# Nanobody mutants against a HicA family toxin

The target was a type II toxin-antitoxin system HicA family toxin from Streptosporangiaceae, and the binder was a 122-residue nanobody. All structures and binding outcomes here were predicted by computer, not measured.

Target sequence: MSKGKGIMSRKEIAEIIRALTRQGFEVTMGGSGHWKVYKDGHLIGSLPATPSDDRGVRNAIAVLRRAGFIWPPTRG

Starting design: QVQLQESGGGLVQAGGSLRLSCAASGSISSNSAMGWYRQAPGKEREFVATITRGGNTDYADSVKGRFTISRDNAKNTVYLQMNSLKPEDTAVYYCAVQYITDDDDVPYIDYWGQGTQVTVSS

Predicted starting complex, target first:
Amino acid sequence: MSKGKGIMSRKEIAEIIRALTRQGFEVTMGGSGHWKVYKDGHLIGSLPATPSDDRGVRNAIAVLRRAGFIWPPTRG
Amino acid sequence: QVQLQESGGGLVQAGGSLRLSCAASGSISSNSAMGWYRQAPGKEREFVATITRGGNTDYADSVKGRFTISRDNAKNTVYLQMNSLKPEDTAVYYCAVQYITDDDDVPYIDYWGQGTQVTVSS
């Protein structure tokens, strides 16, 4: 990811969180500034609410996708 | 909107127990998480515990093994069982609901209760 386009916004994180909930994942924000993501009673990953590093966010999303999260949305 | 009513605070000796309750009224989405935060005098509010509708819990390290969060989804009520209390647990405890909205401009809202005082004497 280039530096000029590297940091995902708070709005984009919020869109991911809403997509997670629509796909049956549970999410909660604790004291760390990270959303914790659960599936089938297990913590499967996390996402920062205010991302500071695009690579960390991409890695976090990849973990969620391996657990069945569909992202980005398909265009059909 | 969401209104929160806490109860169960009080004065207790170190080693004692208390159970906090918080009932939420209003519209709560099926994926809203409920939780507890606390604030001691002169300190910032800190996370204590959260629980999802499905029962997934998270705890601050300082309370793990001593505090248990639970919820009754039919009553929209969250509980915090506090055992083995220490003087450092003294704080105002706040109930919180994290409500995830359908609005792109306001994606989530934190609702807070008025707080209940917990004082642990040595």

Numbering runs sequentially along each chain, not by an antibody scheme.

In the starting design, CDR2 lay against the target's strands. Thr52, Asn56 and the Gly54 backbone hydrogen-bonded to target Glu26, and Asp58 formed a salt bridge with target Lys36. Framework Phe47 covered target Gly30 and Gly31, while CDR1's Asn31 met target Thr21. In CDR3, Gln98 and Tyr108 rested against target Trp35, and Pro107 against target Ala14. Asp104 paired with target Arg18 but sat near the like charge of target Glu15.

Each mutant was compared with its parent, the best design up to that point.

## 1. Gly54Arg, Tyr99Gln, Asp102Glu

Gly54 in CDR2 bonded to target Glu26 through its backbone, while Tyr99 and Asp102 in CDR3 had no steady contact. Predicted affinity increased, and this mutant became the parent.

Arg54 kept the backbone bond and added a salt bridge to target Glu26 and a hydrogen bond to the target Gly24 backbone. Glu102 reached target Arg22, whereas Gln99 stayed out of contact. Longer side chains meeting opposite charges plausibly explained the gain.

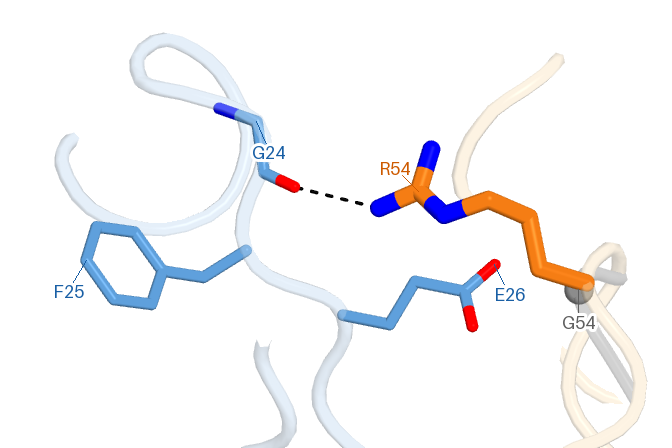
Gly54Arg near target Gly24 and Glu26, with the old side chain gray, the new one orange and target residues blue. Only one of the repeated predictions is pictured each time, with dashes for its possible hydrogen bonds; the text counts only contacts that most of the models share.

## 2. Glu102Asp, Pro107Lys, Tyr108Arg

In CDR3, Glu102 paired with target Arg22, Pro107 touched target Ala14, and Tyr108 leaned on target Trp35. The mutant ranked far worse.

It could not be placed reliably on the target. Two positive charges may have suited this largely nonpolar patch poorly.

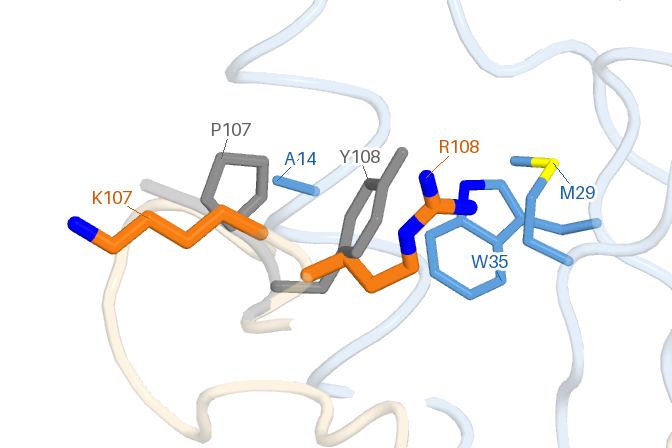
Tyr108Arg and Pro107Lys, overlaid on the parent's pose, with target Ala14, Met29 and Trp35.

## 3. Ala33Val, Arg53Glu, Asp104Asn

Ala33 in CDR1 touched target Thr28, and the Arg53 backbone in CDR2 bonded to target Glu26. Asp104 met target Lys11 and paired with target Arg18. Predicted affinity decreased sharply.

No dependable binding mode emerged. Glu53 may have been repelled by target Glu26, or valine may have crowded target Thr28.

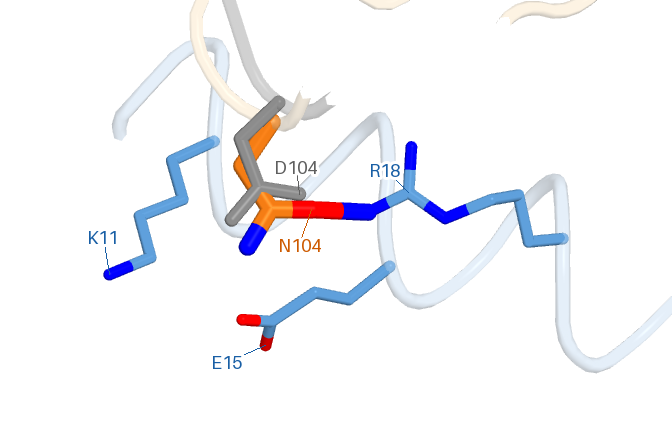
Asp104Asn beside target Lys11, Glu15 and Arg18.

## 4. Asn56Asp, Ile100Glu, Asp104Trp

Asn56 hydrogen-bonded to target Glu26 and touched target Tyr38 and Gly41. Ile100 in CDR3 nestled against target Ile17, Val27 and Trp35, and Asp104 paired with target Arg18. The combination was computed to be highly unfavorable.

The pose was uncertain. Asp56 would swap a hydrogen-bond donor for a negative charge beside a carboxylate, and Glu100 would bring a charge into a hydrophobic site.

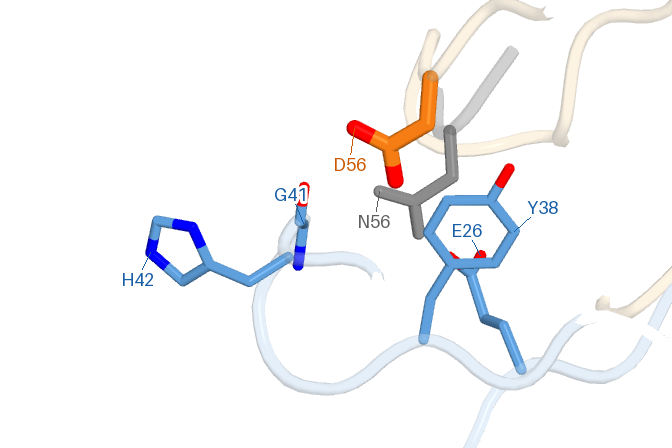
Asn56Asp with target Glu26, Tyr38, Gly41 and His42.

## 5. Asn56Val, Ile100His, Tyr108Phe

Asn56 bonded to target Glu26, while Ile100 and Tyr108 both contacted target Trp35. This mutant ranked far lower than the parent.

Its placement was unresolved. Valine cannot supply asparagine's side-chain hydrogen bond, and polar histidine may have fitted poorly where isoleucine had been.

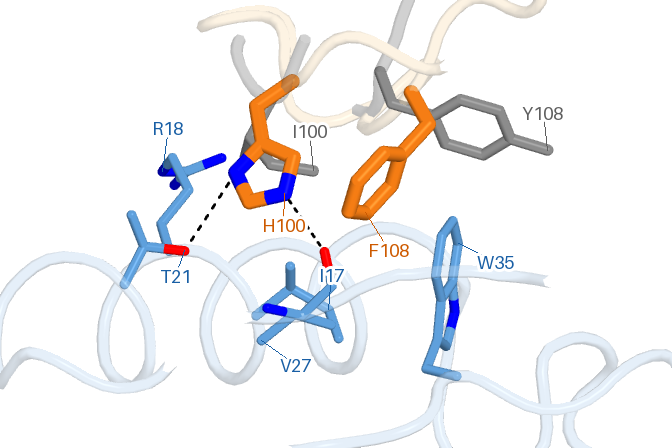
Ile100His and Tyr108Phe near target Ile17, Val27 and Trp35.

## 6. Asp103Tyr, Asp104Gly, Tyr108Phe

In CDR3, Asp103 only grazed target Arg18, Asp104 formed a salt bridge with it, and Tyr108 lay on target Trp35. These replacements were predicted to boost binding and were carried forward.

The salt bridge was gone, but the backbones of Thr101, Tyr103, Gly104 and Val106 now hydrogen-bonded to target Arg18, as did the Thr101 side chain. Glycine's flexibility may have let the loop curl around the arginine. Phe108 still met target Trp35, so it was unlikely to have caused mutant 5's drop alone.

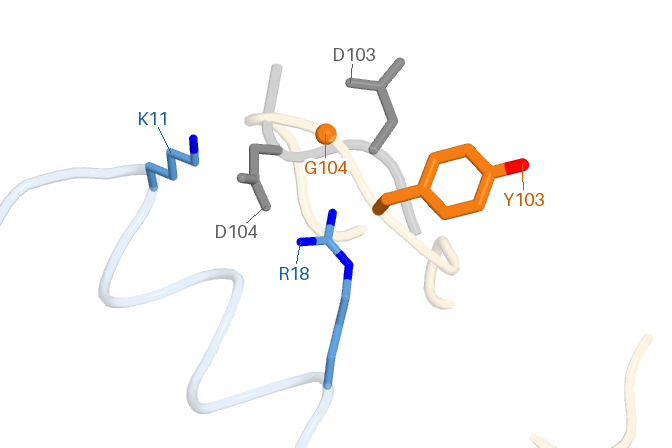
Asp104Gly and Asp103Tyr with target Lys11 and Arg18.

## 7. Gln98Met, Asp105Glu, Pro107Trp

Gln98 bonded to the target Met29 backbone and touched target Trp35. Asp105 brushed target Arg10, Lys11 and Ala14, and Pro107 sat against target Ala14, Ile17 and Trp35. Predicted affinity fell steeply.

No trustworthy complex was obtained. Tryptophan was perhaps too large for the proline's site and unable to hold the same loop shape.

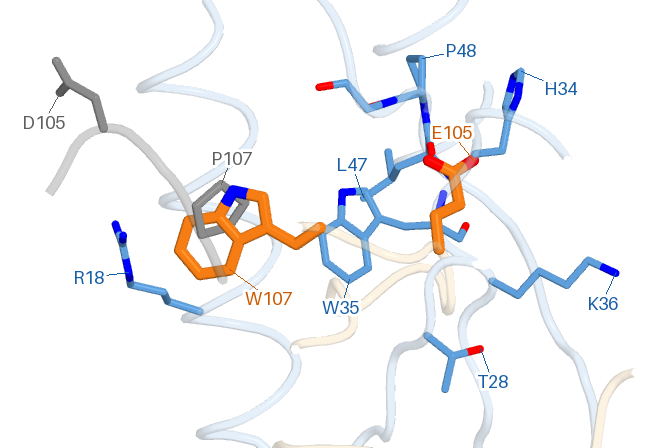
Pro107Trp and Asp105Glu, overlaid on the parent's pose, near target Arg18, Trp35 and Lys36.

## 8. Thr50Asn, Thr52Asp, Pro107Leu

In CDR2, Thr50 skimmed target Thr28 and Met29, and Thr52 bonded to target Glu26 and touched target Tyr38. Pro107 occupied its nonpolar site at target Trp35. The mutant ranked much worse.

Its orientation remained in doubt. Asp52 facing target Glu26 suggested charge repulsion, and losing the proline may have added to the cost.

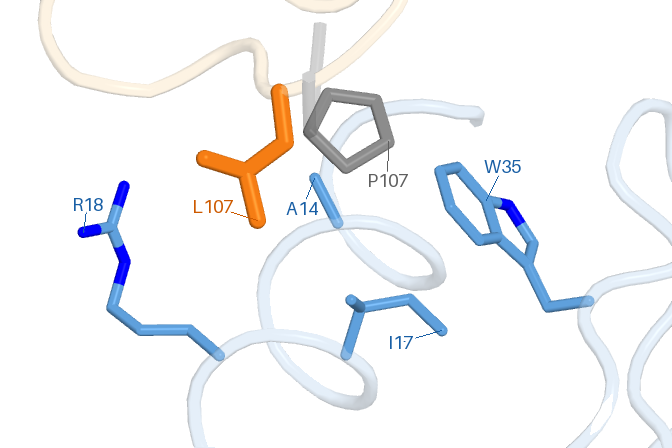
Pro107Leu among target Ala14, Ile17, Arg18 and Trp35.

## 9. Thr50Val, Arg53Tyr, Asn56Tyr

Thr50 lightly touched target Thr28 and Met29, while Asn56 and the Arg53 backbone bonded to target Glu26. The set was predicted to diminish binding greatly.

Val50 contacted target Thr28, and Tyr53 kept the backbone bond. Tyr56 lay against target Glu26 but hydrogen-bonded to the target Gly41 backbone instead. Several CDR3 contacts also shifted. Losing Asn56's bond to the glutamate, along with the nearby positive charge of Arg53, may have outweighed the new packing.

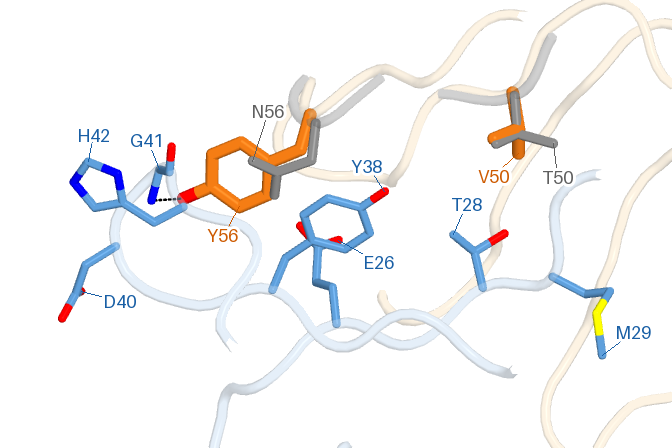
Asn56Tyr and Thr50Val near target Glu26, Thr28, Tyr38 and Gly41.

## 10. Asn31Met, Gln98Glu, Val106Gln

Asn31 made marginal contact with target Thr21, Gln98 bonded to the target Met29 backbone, and the Val106 backbone bonded to target Arg18. A large decrease in predicted affinity followed.

No pose could be assigned with confidence. Placing charged Glu98 beside target Trp35 was one possible cause.

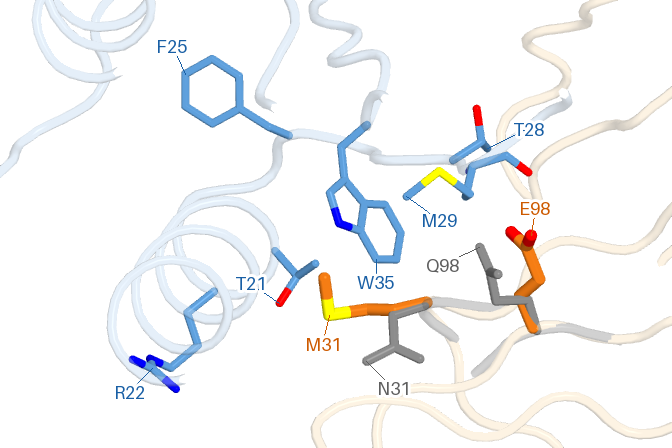
Gln98Glu and Asn31Met, overlaid on the parent's pose, with target Thr21, Met29 and Trp35.

## 11. Thr52Val, Asp58Lys, Tyr103Phe

Thr52 bonded to target Glu26, Asp58 paired with target Lys36, and the Tyr103 backbone bonded to target Arg18. The mutant ranked far lower.

The modelled complex was unreliable. Valine lacks threonine's hydroxyl, and Lys58 would face another lysine, making these likelier causes than the conservative change at 103.

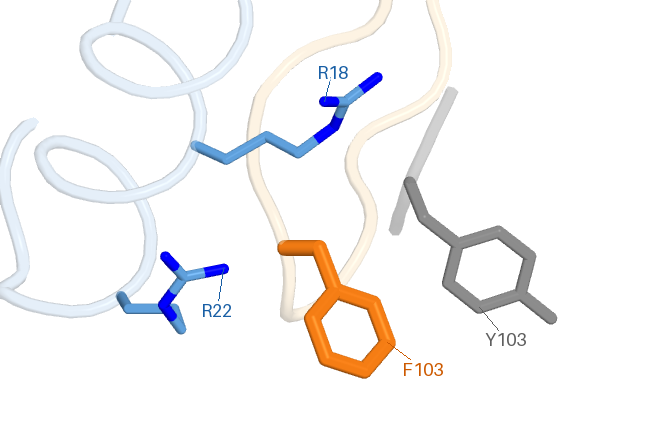
Tyr103Phe, overlaid on the parent's pose, beside target Arg18 and Arg22.

## 12. Arg53Thr, Gln98Phe, Val106Glu

The backbones of Arg53 and Val106 bonded to target Glu26 and Arg18, respectively, and Gln98 contacted target Met29 and Trp35. Together, the replacements were computed to be strongly unfavorable.

Thr53 kept only faint contact with target Glu26. Phe98 rested on target Met29 without a hydrogen bond, and Ile100 left target Val27 and Trp35. Glu106 gained a salt bridge to target Arg10, which apparently could not offset the weaker CDR2 contact or the bulky ring at 98.

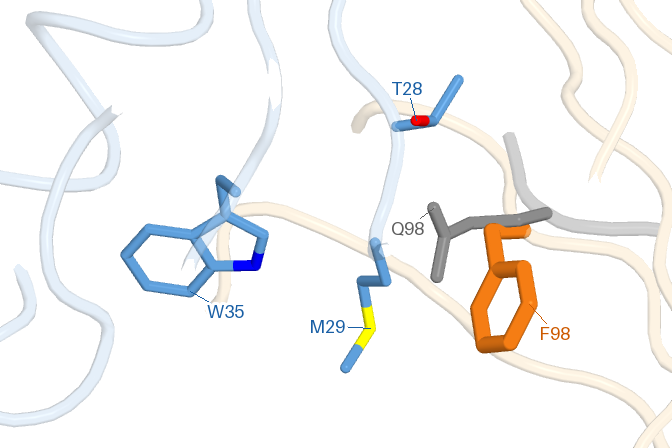
Gln98Phe near target Thr28, Met29 and Trp35.

## 13. Thr101Trp, Pro107Leu, Phe108Tyr

Thr101 held target Arg18 through both backbone and side chain. Pro107 contacted target Ala14, Ile17 and Trp35, and Phe108 also touched that tryptophan. Predicted affinity decreased.

Trp101 kept only the backbone bond, Leu107 scarcely reached target Trp35, and Tyr108 had no steady contact. Glu102 engaged target Arg18 and Arg22, but the loosened nonpolar packing probably cost more.

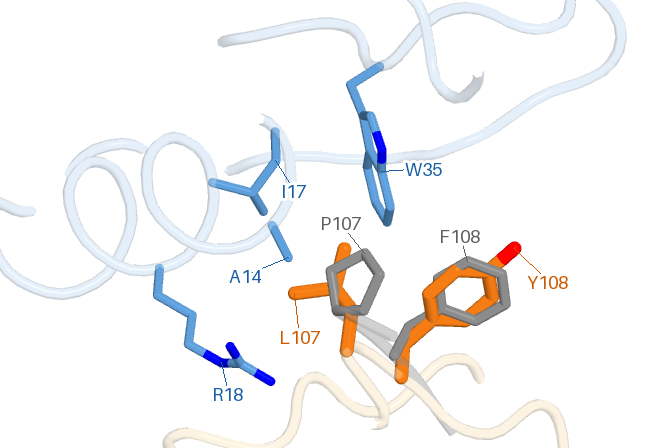
Pro107Leu and Phe108Tyr with target Ala14, Ile17, Arg18 and Trp35.

## 14. Asn31Thr, Ile100Leu, Val106Asp

Asn31 just reached target Thr21. Ile100 touched target Ile17, Arg18, Thr21, Val27 and Trp35, and the Val106 backbone bonded to target Arg18. The mutant ranked higher and became the parent.

Thr31 settled against target Thr21. Asp106 kept the backbone bond and added a salt bridge to target Arg10. Leu100 touched only target Arg18 and Thr21, while Phe108 took over target Ile17 and Val27. The charge pair and repacking may both have helped. Gln98 lost its contacts with target Met29 and Trp35, so these seemed dispensable.

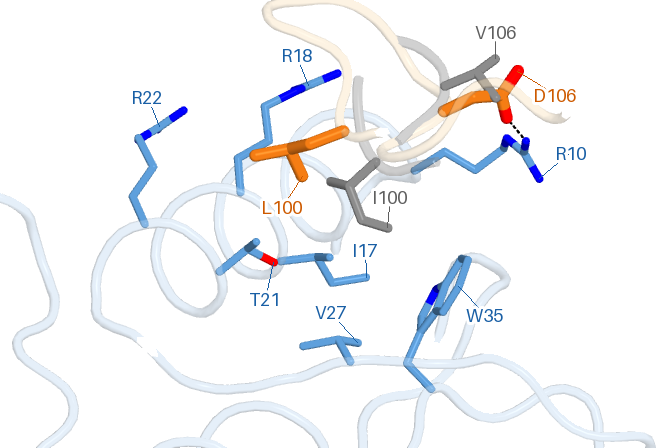
Ile100Leu and Val106Asp near target Arg10, Ile17, Arg18 and Thr21.

## 15. Thr50Val, Tyr103Pro, Pro107Ile

Thr50 touched target Thr28, the Tyr103 backbone bonded to target Arg18, and Pro107 lay against target Ala14, Ile17 and Trp35. The mutant ranked far worse.

Val50 and Ile107 preserved their predecessors' contacts. However, target Arg18 lost its bonds to position 103, the Thr101 side chain and the Asp106 backbone. Moving the rigid proline from 107 to 103 probably distorted the loop around the arginine.

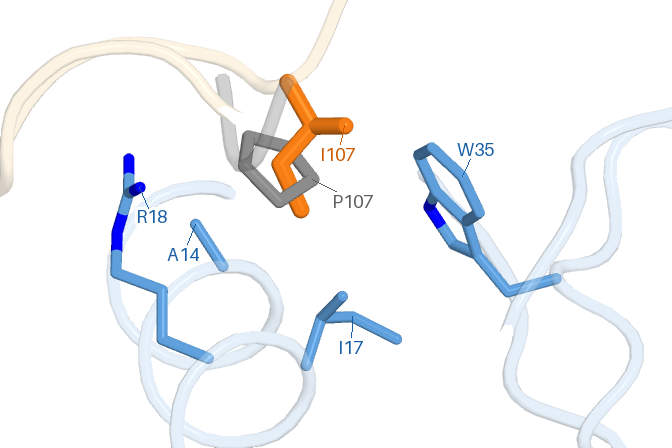
Pro107Ile among target Ala14, Ile17, Arg18 and Trp35.

## 16. Arg54Gly, Leu100Ile, Thr101Ser

Arg54 lay against target Glu26 and bonded to it through the backbone. Leu100 touched target Arg18 and Thr21, and Thr101 hydrogen-bonded to that arginine. The replacements were predicted to diminish binding.

Gly54 and Ser101 kept only their backbone bonds, and Ile100 touched only target Thr21. Thr31 lost its contact, as did the Arg53 backbone. Several small losses likely added up.

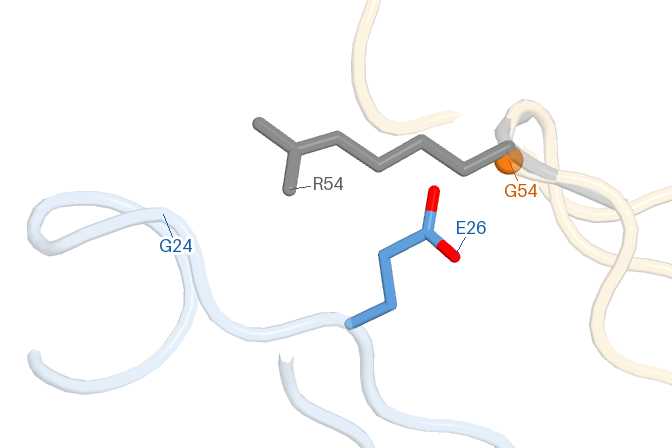
Arg54Gly beside target Gly24 and Glu26.

## What the predictions favor

Mutant 14 was the best design, ranking far better than the start with a confidently predicted interface. It combined the replacements of mutants 1, 6 and 14.

Final design: QVQLQESGGGLVQAGGSLRLSCAASGSISSTSAMGWYRQAPGKEREFVATITRRGNTDYADSVKGRFTISRDNAKNTVYLQMNSLKPEDTAVYYCAVQQLTEYGDDPFIDYWGQGTQVTVSS

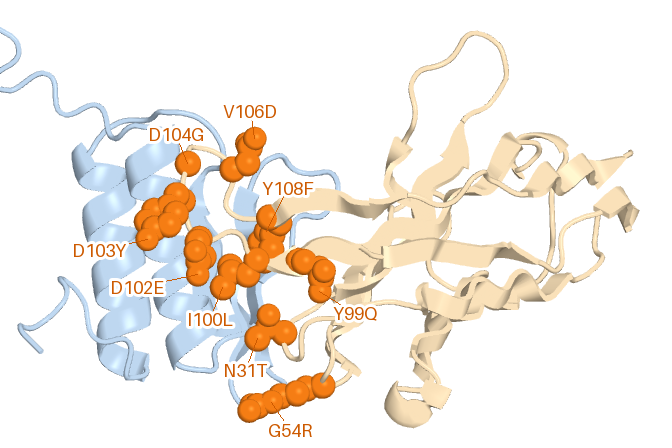
The final complex, with the target pale blue, the binder pale orange and side chains that differ from the start as orange spheres.

Because replacements always came in threes, preferences at single positions remain inferences.

On the target's strands, the predictions favor hydrogen-bond donors and positive charge around Glu26, supplied by binder Thr52, Arg53, Arg54 and Asn56. They also favor an acid at binder position 58, opposite target Lys36.

On the target's helix, they favor a CDR3 that surrounds Arg18 with backbone hydrogen bonds, with threonine at binder position 101 and flexible glycine at 104. Binder Asp106 complements target Arg10, while Thr31 and Leu100 cover target Thr21. The nonpolar patch of target Ala14, Ile17, Val27 and Trp35 is best served by binder Pro107 and Phe108.

The predictions disfavor acids near target Glu26, a positive charge facing target Lys36, charges in the nonpolar patch, and proline at binder position 103. Every mutant that replaced binder Thr52, Arg53, Asn56, Gln98 or Pro107 ranked lower, so those residues are best retained.